The target was a diamine N-acetyltransferase from Halomonas.

Target sequence: MKISLEPITKHNWDQVARLKVSDEQRQFVADNAYSIAESLFSEHSVARAICVGGEPVGFIMYESLAYAGKPREFNIYRLMVGRDFQHCGIGRKGMRLTLDALLEQEGARRITVCYVPGNDVASDFYKSLGFREVGVSNAEMVAEIVAETTTDASSSDLHC

Starting binder, a 63-residue minibinder: ETYRLESSRGLLEVVPESDDEYRLKVYRRRDGRPDGPFEPTGMELRLTREEVEDLVAAWRRRR

Folding the sequences together gives this model.
Amino acid sequence: MKISLEPITKHNWDQVARLKVSDEQRQFVADNAYSIAESLFSEHSVARAICVGGEPVGFIMYESLAYAGKPREFNIYRLMVGRDFQHCGIGRKGMRLTLDALLEQEGARRITVCYVPGNDVASDFYKSLGFREVGVSNAEMVAEIVAETTTDASSSDLHC
Amino acid sequence: ETYRLESSRGLLEVVPESDDEYRLKVYRRRDGRPDGPFEPTGMELRLTREEVEDLVAAWRRRR
Repeated sequence: MKISLEPITKHNWDQVARLKVSDEQRQFVADNAYSIAESLFSEHSVARAICVGGEPVGFIMYESLAYAGKPREFNIYRLMVGRDFQHCGIGRKGMRLTLDALLEQEGARRITVCYVPGNDVASDFYKSLGFREVGVSNAEMVAEIVAETTTDASSSDLHC
Repeated sequence: ETYRLESSRGLLEVVPESDDEYRLKVYRRRDGRPDGPFEPTGMELRLTREEVEDLVAAWRRRR
């Protein structure tokens, strides 16, 4: 099973927008379309399709906090996997790919997620990905991954 | 009928094309300026009338 992150384009976003996360979601097309469209209003927001073999099965959204003077900080604010593709670890793999891209390619120093305090399912999920809970802000639990700047002990001339 | 859902950041325009077929067009503000002109993003989506009604309701709820 090959998982990839793909741009959401005029050619595939109909398929992405029509992904339904649960049977209880009645207005999912409108909600998905709204979220994807809103990400297009900002240069700092990014939406990506999570694909299996090139077919969209979910999506993930994140933003750079560069607008707030924090160009190395990112917030992942939406992750969904279509109902028919859950229980296969797709959400975890999509998140891992996103984290790797942010840390390795975008120079991220801090990546955050937010969820309802006391949501043990979300807490366990994010902790397993390396997030650490740091407190409640605006009635949401905040968890983070921090890319630490390491003073390399092998740098013998660093009286810097 | 045509819907024009405008904000300081962007515009959602919904235009009828045929029976129960609408086209959603997404625009953003040039340079992010609240009074700047709208620029097309190139993103368009075909919606049914019911989906348009849901979208309009969602927009109004989140404003």

The site comprised a helical surface bearing target W13, R18, Y34, L40 and F41, together with neighboring loops. All structures and binding effects described here were computed, and none was tested experimentally. Each trial changed binder residues in the parent, the best design up to that point.

Trial 1 made L12→A/R28→T/L45→T/L47→N. Binder L12 and R28 had rested on target F41 and L45 on target W13 and D14, while L47 grazed target R18 and V29. Predicted binding fell sharply relative to the parent. No reliable complex emerged, perhaps because smaller or more polar side chains stripped hydrophobic surface from several strands at once.

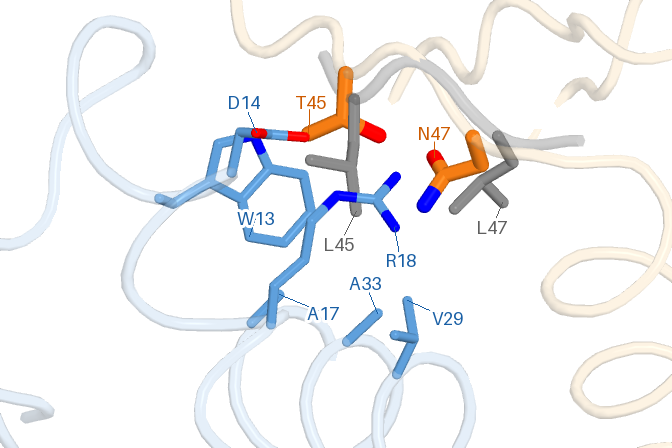
L45→T/L47→N overlaid on the parent's pose near target W13, D14 and R18, with old side chains gray, new ones orange and target residues blue. Only one of the repeated predictions is pictured each time, with dashes for its possible hydrogen bonds; the description keeps to bonds found in a majority of the models.

Trial 2 made M43→D, in a binder loop where the methionine lay against target I8, T9, W13 and L40. With this change, the binder was predicted to bind much worse. It had no dependable placement, probably because a short, charged carboxylate is costly to bury in a largely nonpolar patch.

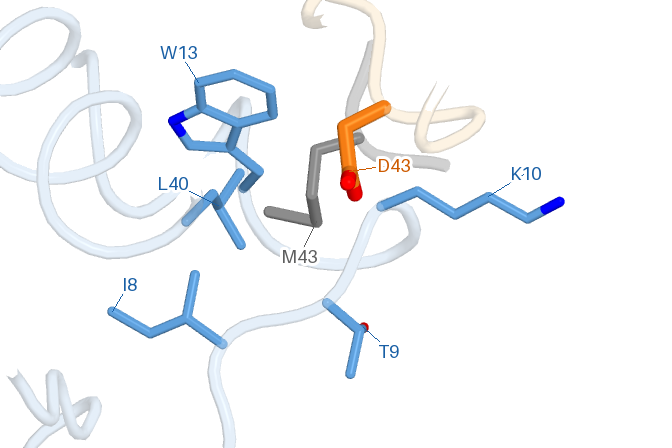
M43→D with target I8, T9, K10, W13 and L40.

Trial 3 made M43→P/L45→I/E51→Q. Binder M43 and L45 both touched target W13, and E51 formed a salt bridge with target R18 while resting on V29. The predicted outcome against the parent was a large loss. The pose was uncertain; proline's short reach, isoleucine's branching or the missing charge could each have contributed.

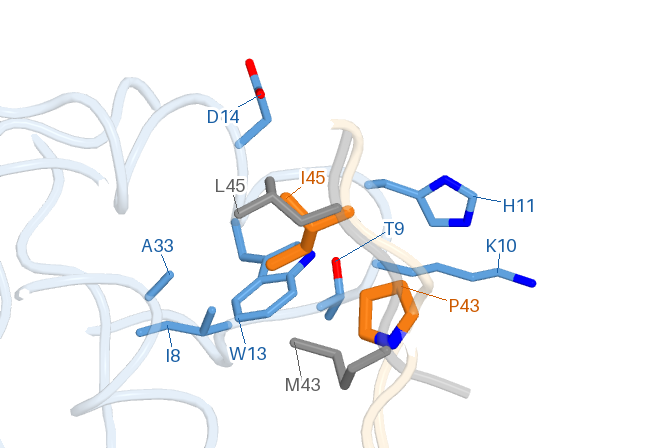
M43→P/L45→I overlaid on the parent's pose near target I8, W13 and D14.

Trial 4 made V26→I/R28→K/M43→W/R62→H. Binder V26 had contacted target W13, A37, L40 and F41, R28 target F41, and M43 the patch around target I8. Binder R62 had paired with target D31 and leaned on Y34. Binding was expected to increase, and this variant became the parent.

Binder W43 kept the methionine's partners and added target K10 and I36. Binder I26 kept the valine's contacts, and K28 additionally reached target L40. Binder H62 stayed on target Y34 without the salt bridge, and binder L24 left target W13. Fuller nonpolar packing plausibly outweighed these losses, although no change was isolated.

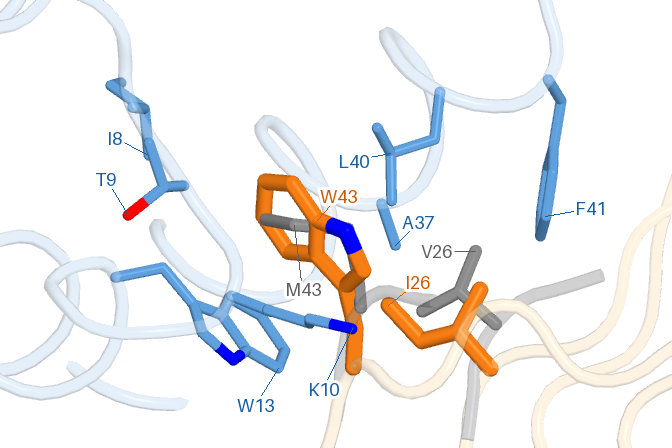
M43→W/V26→I with target I8, K10, W13, L40 and F41.

Trial 5 made G32→N/F38→L/L45→M. Binder G32 and F38 had no persistent target partners, and L45 lay on target W13 and D14. The variant was predicted to bind better, and all three changes were carried forward.

Binder N32 hydrogen-bonded to target E43 and lay against it, M45 extended to target A17, and L38 remained out of contact. Binder L24 regained target W13, while K28 lost its packing on target L40 and F41. The new polar contact and methionine's longer reach were both possible sources of the gain.

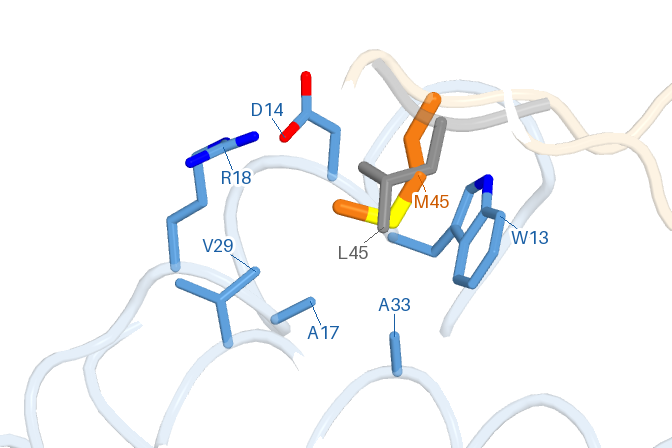
L45→M with target W13, D14, A17 and R18.

Trial 6 made R9→Y/E44→K/D54→E/L55→I. Binder R9, D54 and L55 had rested on target F41, Q27 and Y34, respectively, and E44 made a backbone hydrogen bond to target W13. The modeled result was a large loss. No trustworthy pose remained, and with changes spread across the interface the cause could not be located.

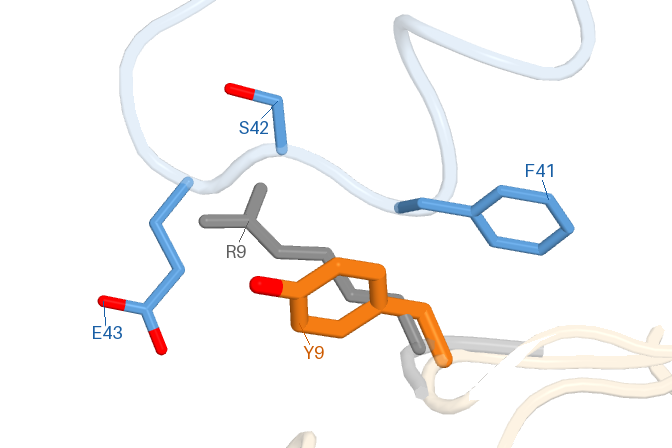
R9→Y with target F41, S42 and E43.

Trial 7 made R23→L, at a binder strand position with no lasting target contact. Binding was expected to stay about level, so the parent was retained. The leucine also found no partner, consistent with a side chain lying outside the interface.

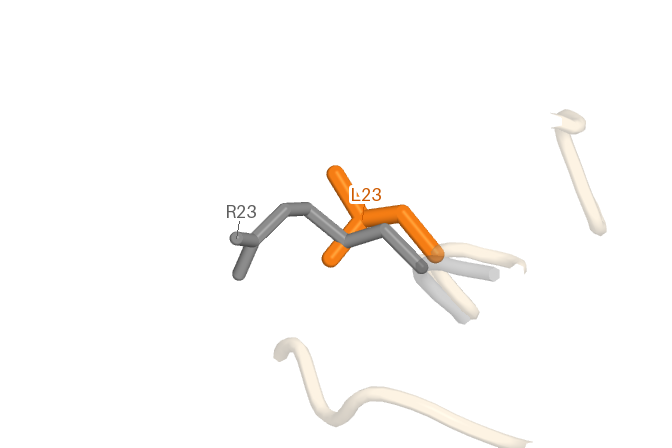
R23→L, with no target residue close enough to be drawn.

Trial 8 made R9→E/E44→F/H62→M. Binder R9 had touched target F41, E44 was bonded through the backbone to target W13, and H62 lay on target Y34. The variant was predicted to bind far worse. Its placement was unresolved; reversing the charge at binder position 9, near the acidic target E38, was one possible cause.

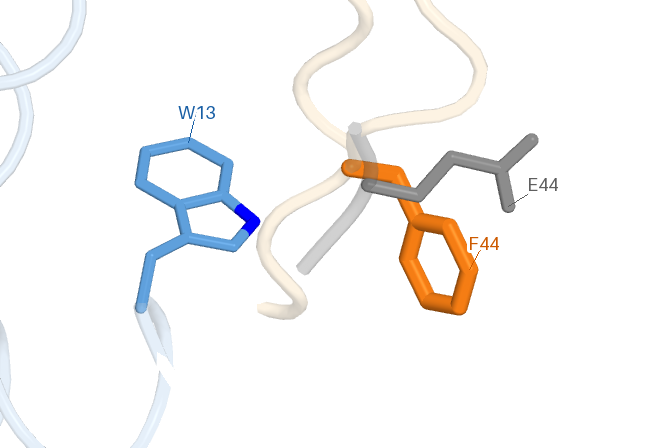
E44→F overlaid on the parent's pose beside target W13.

Trial 9 made L11→M, where the binder's leucine only brushed target F41. The predicted outcome was essentially a wash, and the change was not kept. Methionine made the same glancing contact, suggesting that these similar side chains were interchangeable at the rim.

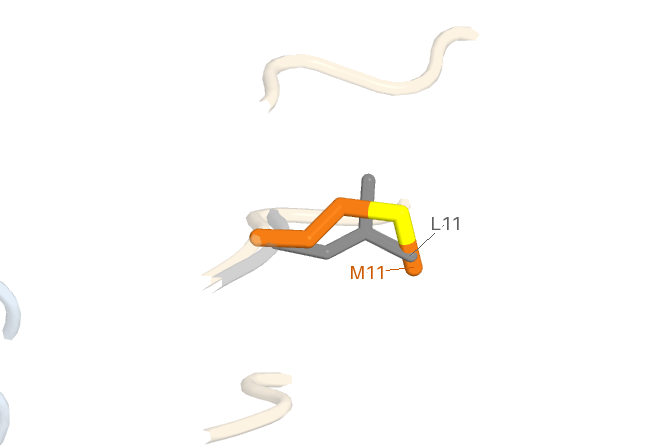
L11→M, with no target residue near enough to be shown.

Trial 10 made K28→Q/E51→R/R61→K/H62→F. Binder K28 hydrogen-bonded to the backbone of target L40, and E51 paired with target R18. Binder R61 skimmed target Q27 and D31, and H62 rested on target Y34. Binding was expected to decrease steeply. No convincing complex formed in the model, and an arginine facing target R18 may have turned attraction into repulsion.

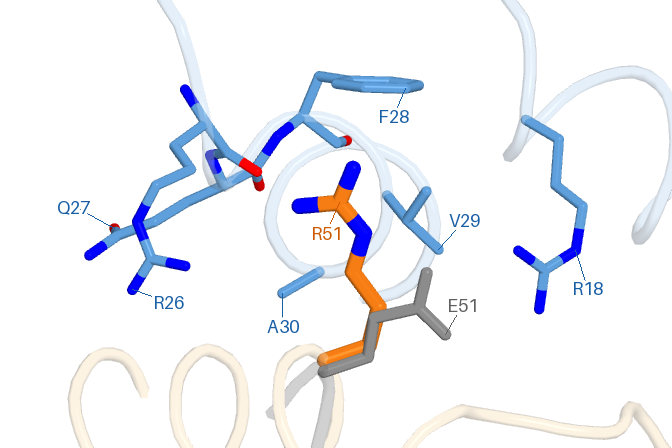
E51→R overlaid on the parent's pose near target R18, Q27 and V29.

Trial 11 made E51→S alone, replacing the binder glutamate that paired with target R18 and lay on V29. This binder was predicted to bind much worse than the parent. Serine lost both interactions and only grazed target A30. The position therefore appeared to need glutamate's charge and reach, in keeping with the variants carrying glutamine or arginine there.

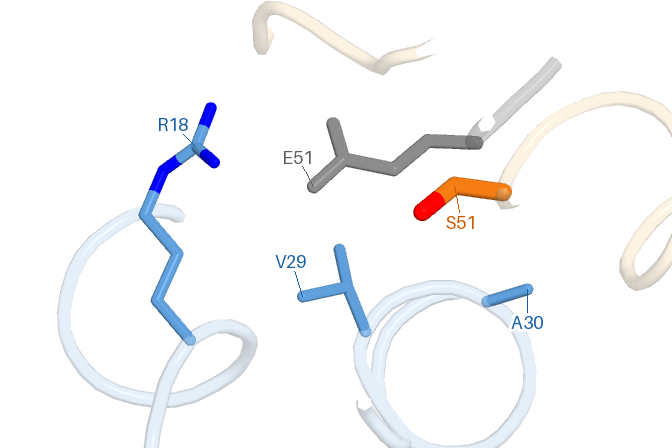
E51→S with target R18, V29 and A30.

Trial 12 made L11→I/K28→Y/N32→A. Binder L11 had brushed target F41, while K28 and N32 hydrogen-bonded to the target's L40 backbone and E43, respectively. The computed outcome was a large loss.

Binder I11 still only brushed target F41, Y28 and S7 lay against that ring, and A32 had no stable partner. Binder M45 shifted from target A17 to A33. The added packing apparently did not compensate for the lost hydrogen bonds.

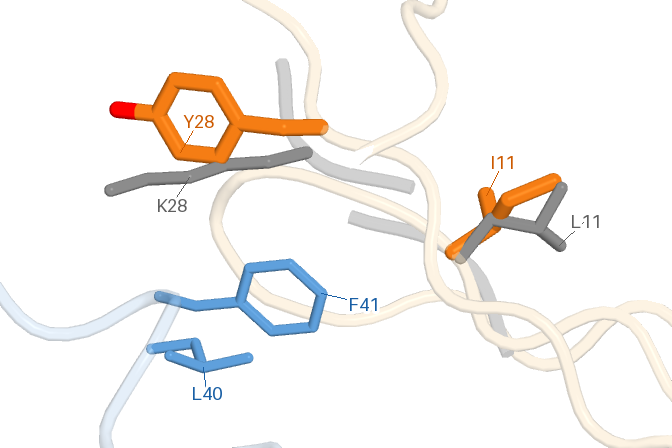
K28→Y/L11→I with target L40 and F41.

Trial 13 made S7→D, at a binder strand residue with no consistent target contact. Binding was expected to increase, and the variant became the parent. The aspartate had no consistent contact either, so direct interactions did not explain the gain; an effect on the binder's own structure or charge was possible.

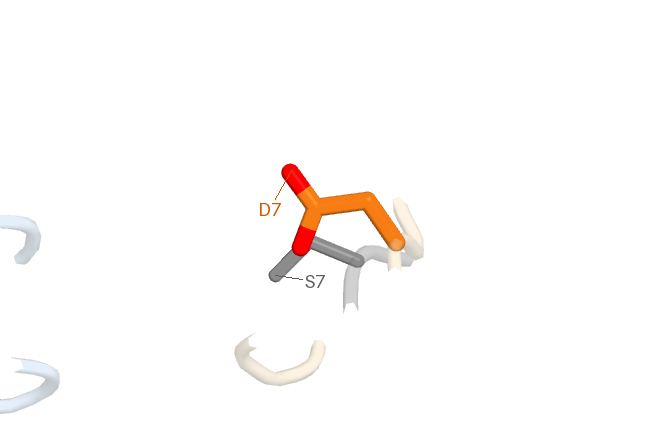
S7→D, with no target residue close enough to appear.

Trial 14 made R9→K/W43→Y/L47→D. Binder R9 now formed a salt bridge with target E38 as well as touching F41. Binder W43 covered target I8, T9, K10, W13, I36 and L40, and L47 grazed target R18 and V29. The variant was predicted to bind far worse. No reliable pose was found, possibly reflecting the smaller ring at position 43 or a charge replacing a strand leucine.

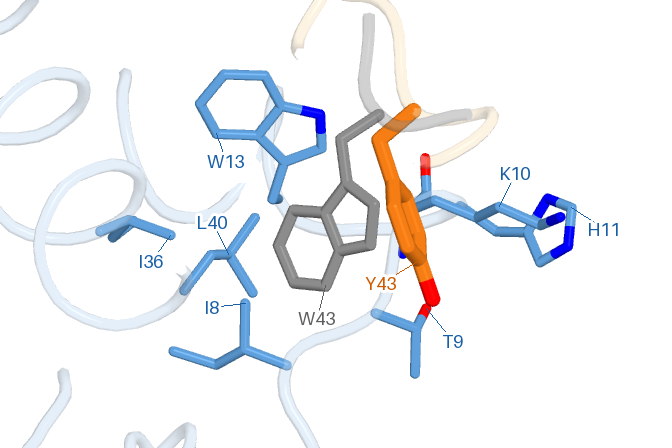
W43→Y overlaid on the parent's pose near target I8, W13, I36 and L40.

Trial 15 made W43→I alone, at the binder tryptophan covering that same patch. The predicted outcome was a large loss. Isoleucine retained only target W13 and L40, although binder W59 gained contact with target F41. Hydrophobicity alone seemed insufficient without the breadth to span the patch.

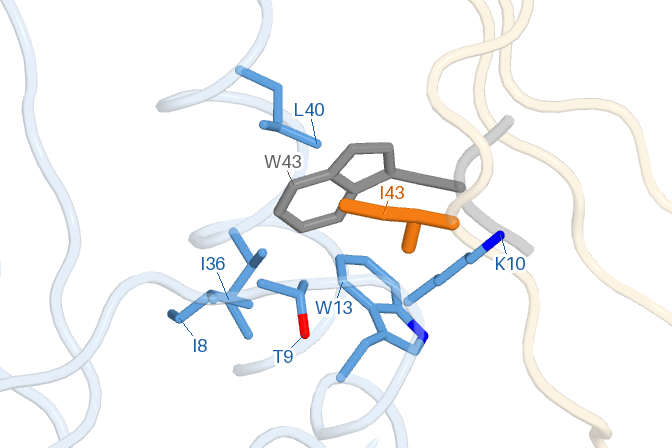
W43→I with target I8, T9, K10, W13, I36 and L40.

Trial 16 made L12→F/W43→F/H62→R. Binder L12 had lightly touched target Y34, A37 and F41, W43 spanned the patch from target I8 to L40, and H62 lay on target Y34. Binding was expected to decrease relative to the parent.

Binder F12 sat more firmly on the leucine's partners, and R62 added a salt bridge with target E38. Binder K28, T41 and M45 gained packing, while I26 and N32 lost some. Binder F43 no longer reached target I8 or I36, which may have outweighed the additions.

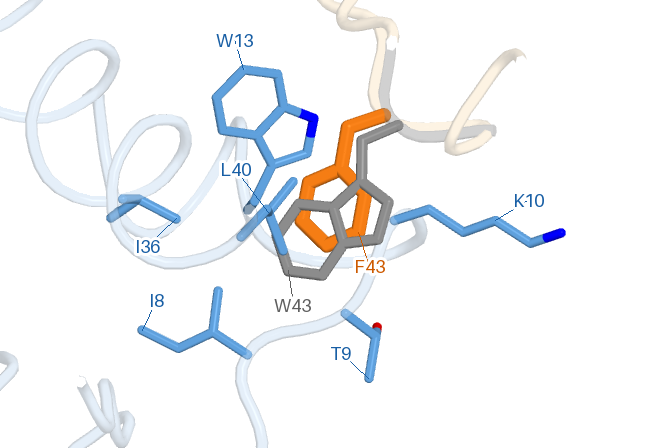
W43→F with target I8, K10, W13, I36 and L40.

Trial 17 made K28→Y/W43→K/A58→N. Binder K28 had bonded to the target L40 backbone, W43 covered the patch beside target W13, and A58 skimmed target D31. The variant was predicted to bind much worse. It had no dependable pose, plausibly because it gave up that hydrogen bond and placed a charge on nonpolar surface.

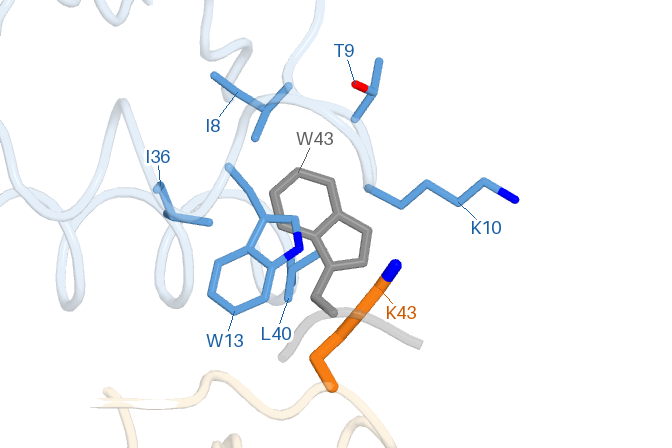
W43→K with target I8, K10, W13, I36 and L40.

Trial 18 made G10→W/L11→F/R61→N. Binder G10 and L11 were marginally in contact with target F41, and R61 now formed a salt bridge with target D31. The modeled outcome was a large loss. The pose was uncertain; bulky rings may have crowded the binder's turn, and asparagine could not maintain the ion pair.

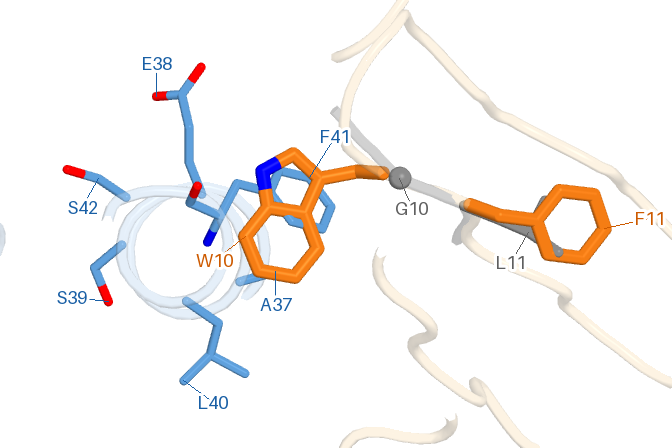
G10→W/L11→F overlaid on the parent's pose near target E38, L40 and F41.

The best design overall came from trial 13 and carried S7→D/V26→I/R28→K/G32→N/F38→L/M43→W/L45→M/R62→H. It was predicted to bind far better than the starting design, with a confidently modeled interface.

Final binder: ETYRLEDSRGLLEVVPESDDEYRLKIYKRRDNRPDGPLEPTGWEMRLTREEVEDLVAAWRRHR

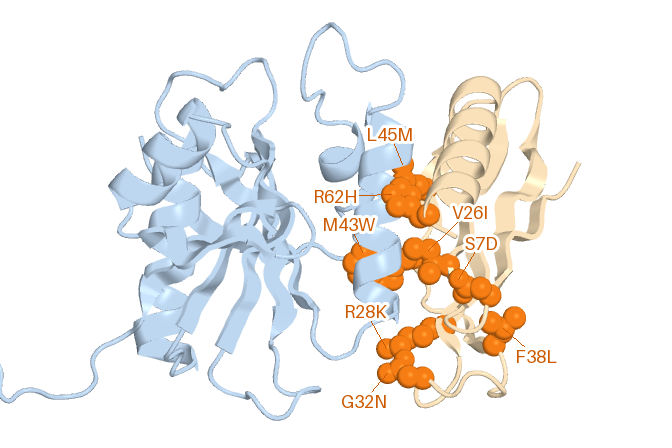
The final complex, with the target pale blue, the binder pale orange and side chains that differ from the start as orange spheres.

The predictions favored broad nonpolar coverage around target W13, L40 and F41. Tryptophan at binder position 43 spanned this region out to target I8 and I36, flanked by aliphatic L24, I26 and M45. Binder L55, W59 and H62 covered target Y34, and binder E44 and R46 made backbone hydrogen bonds to target W13 and R18.

Among polar contacts, the clearest preference was for glutamate at binder position 51, opposite target R18. The best model also paired binder arginines 9 and 61 with target E38 and D31, and used binder K28, N32 and D54 to hydrogen-bond to target L40, E43 and Q27, although these were never tested singly. Aspartate at binder position 7 was favored for unclear reasons. The predictions argued against smaller or charged replacements for binder W43, against shortening E51 or removing its charge and, more tentatively, against trading the peripheral hydrogen bonds and salt bridges for bulk.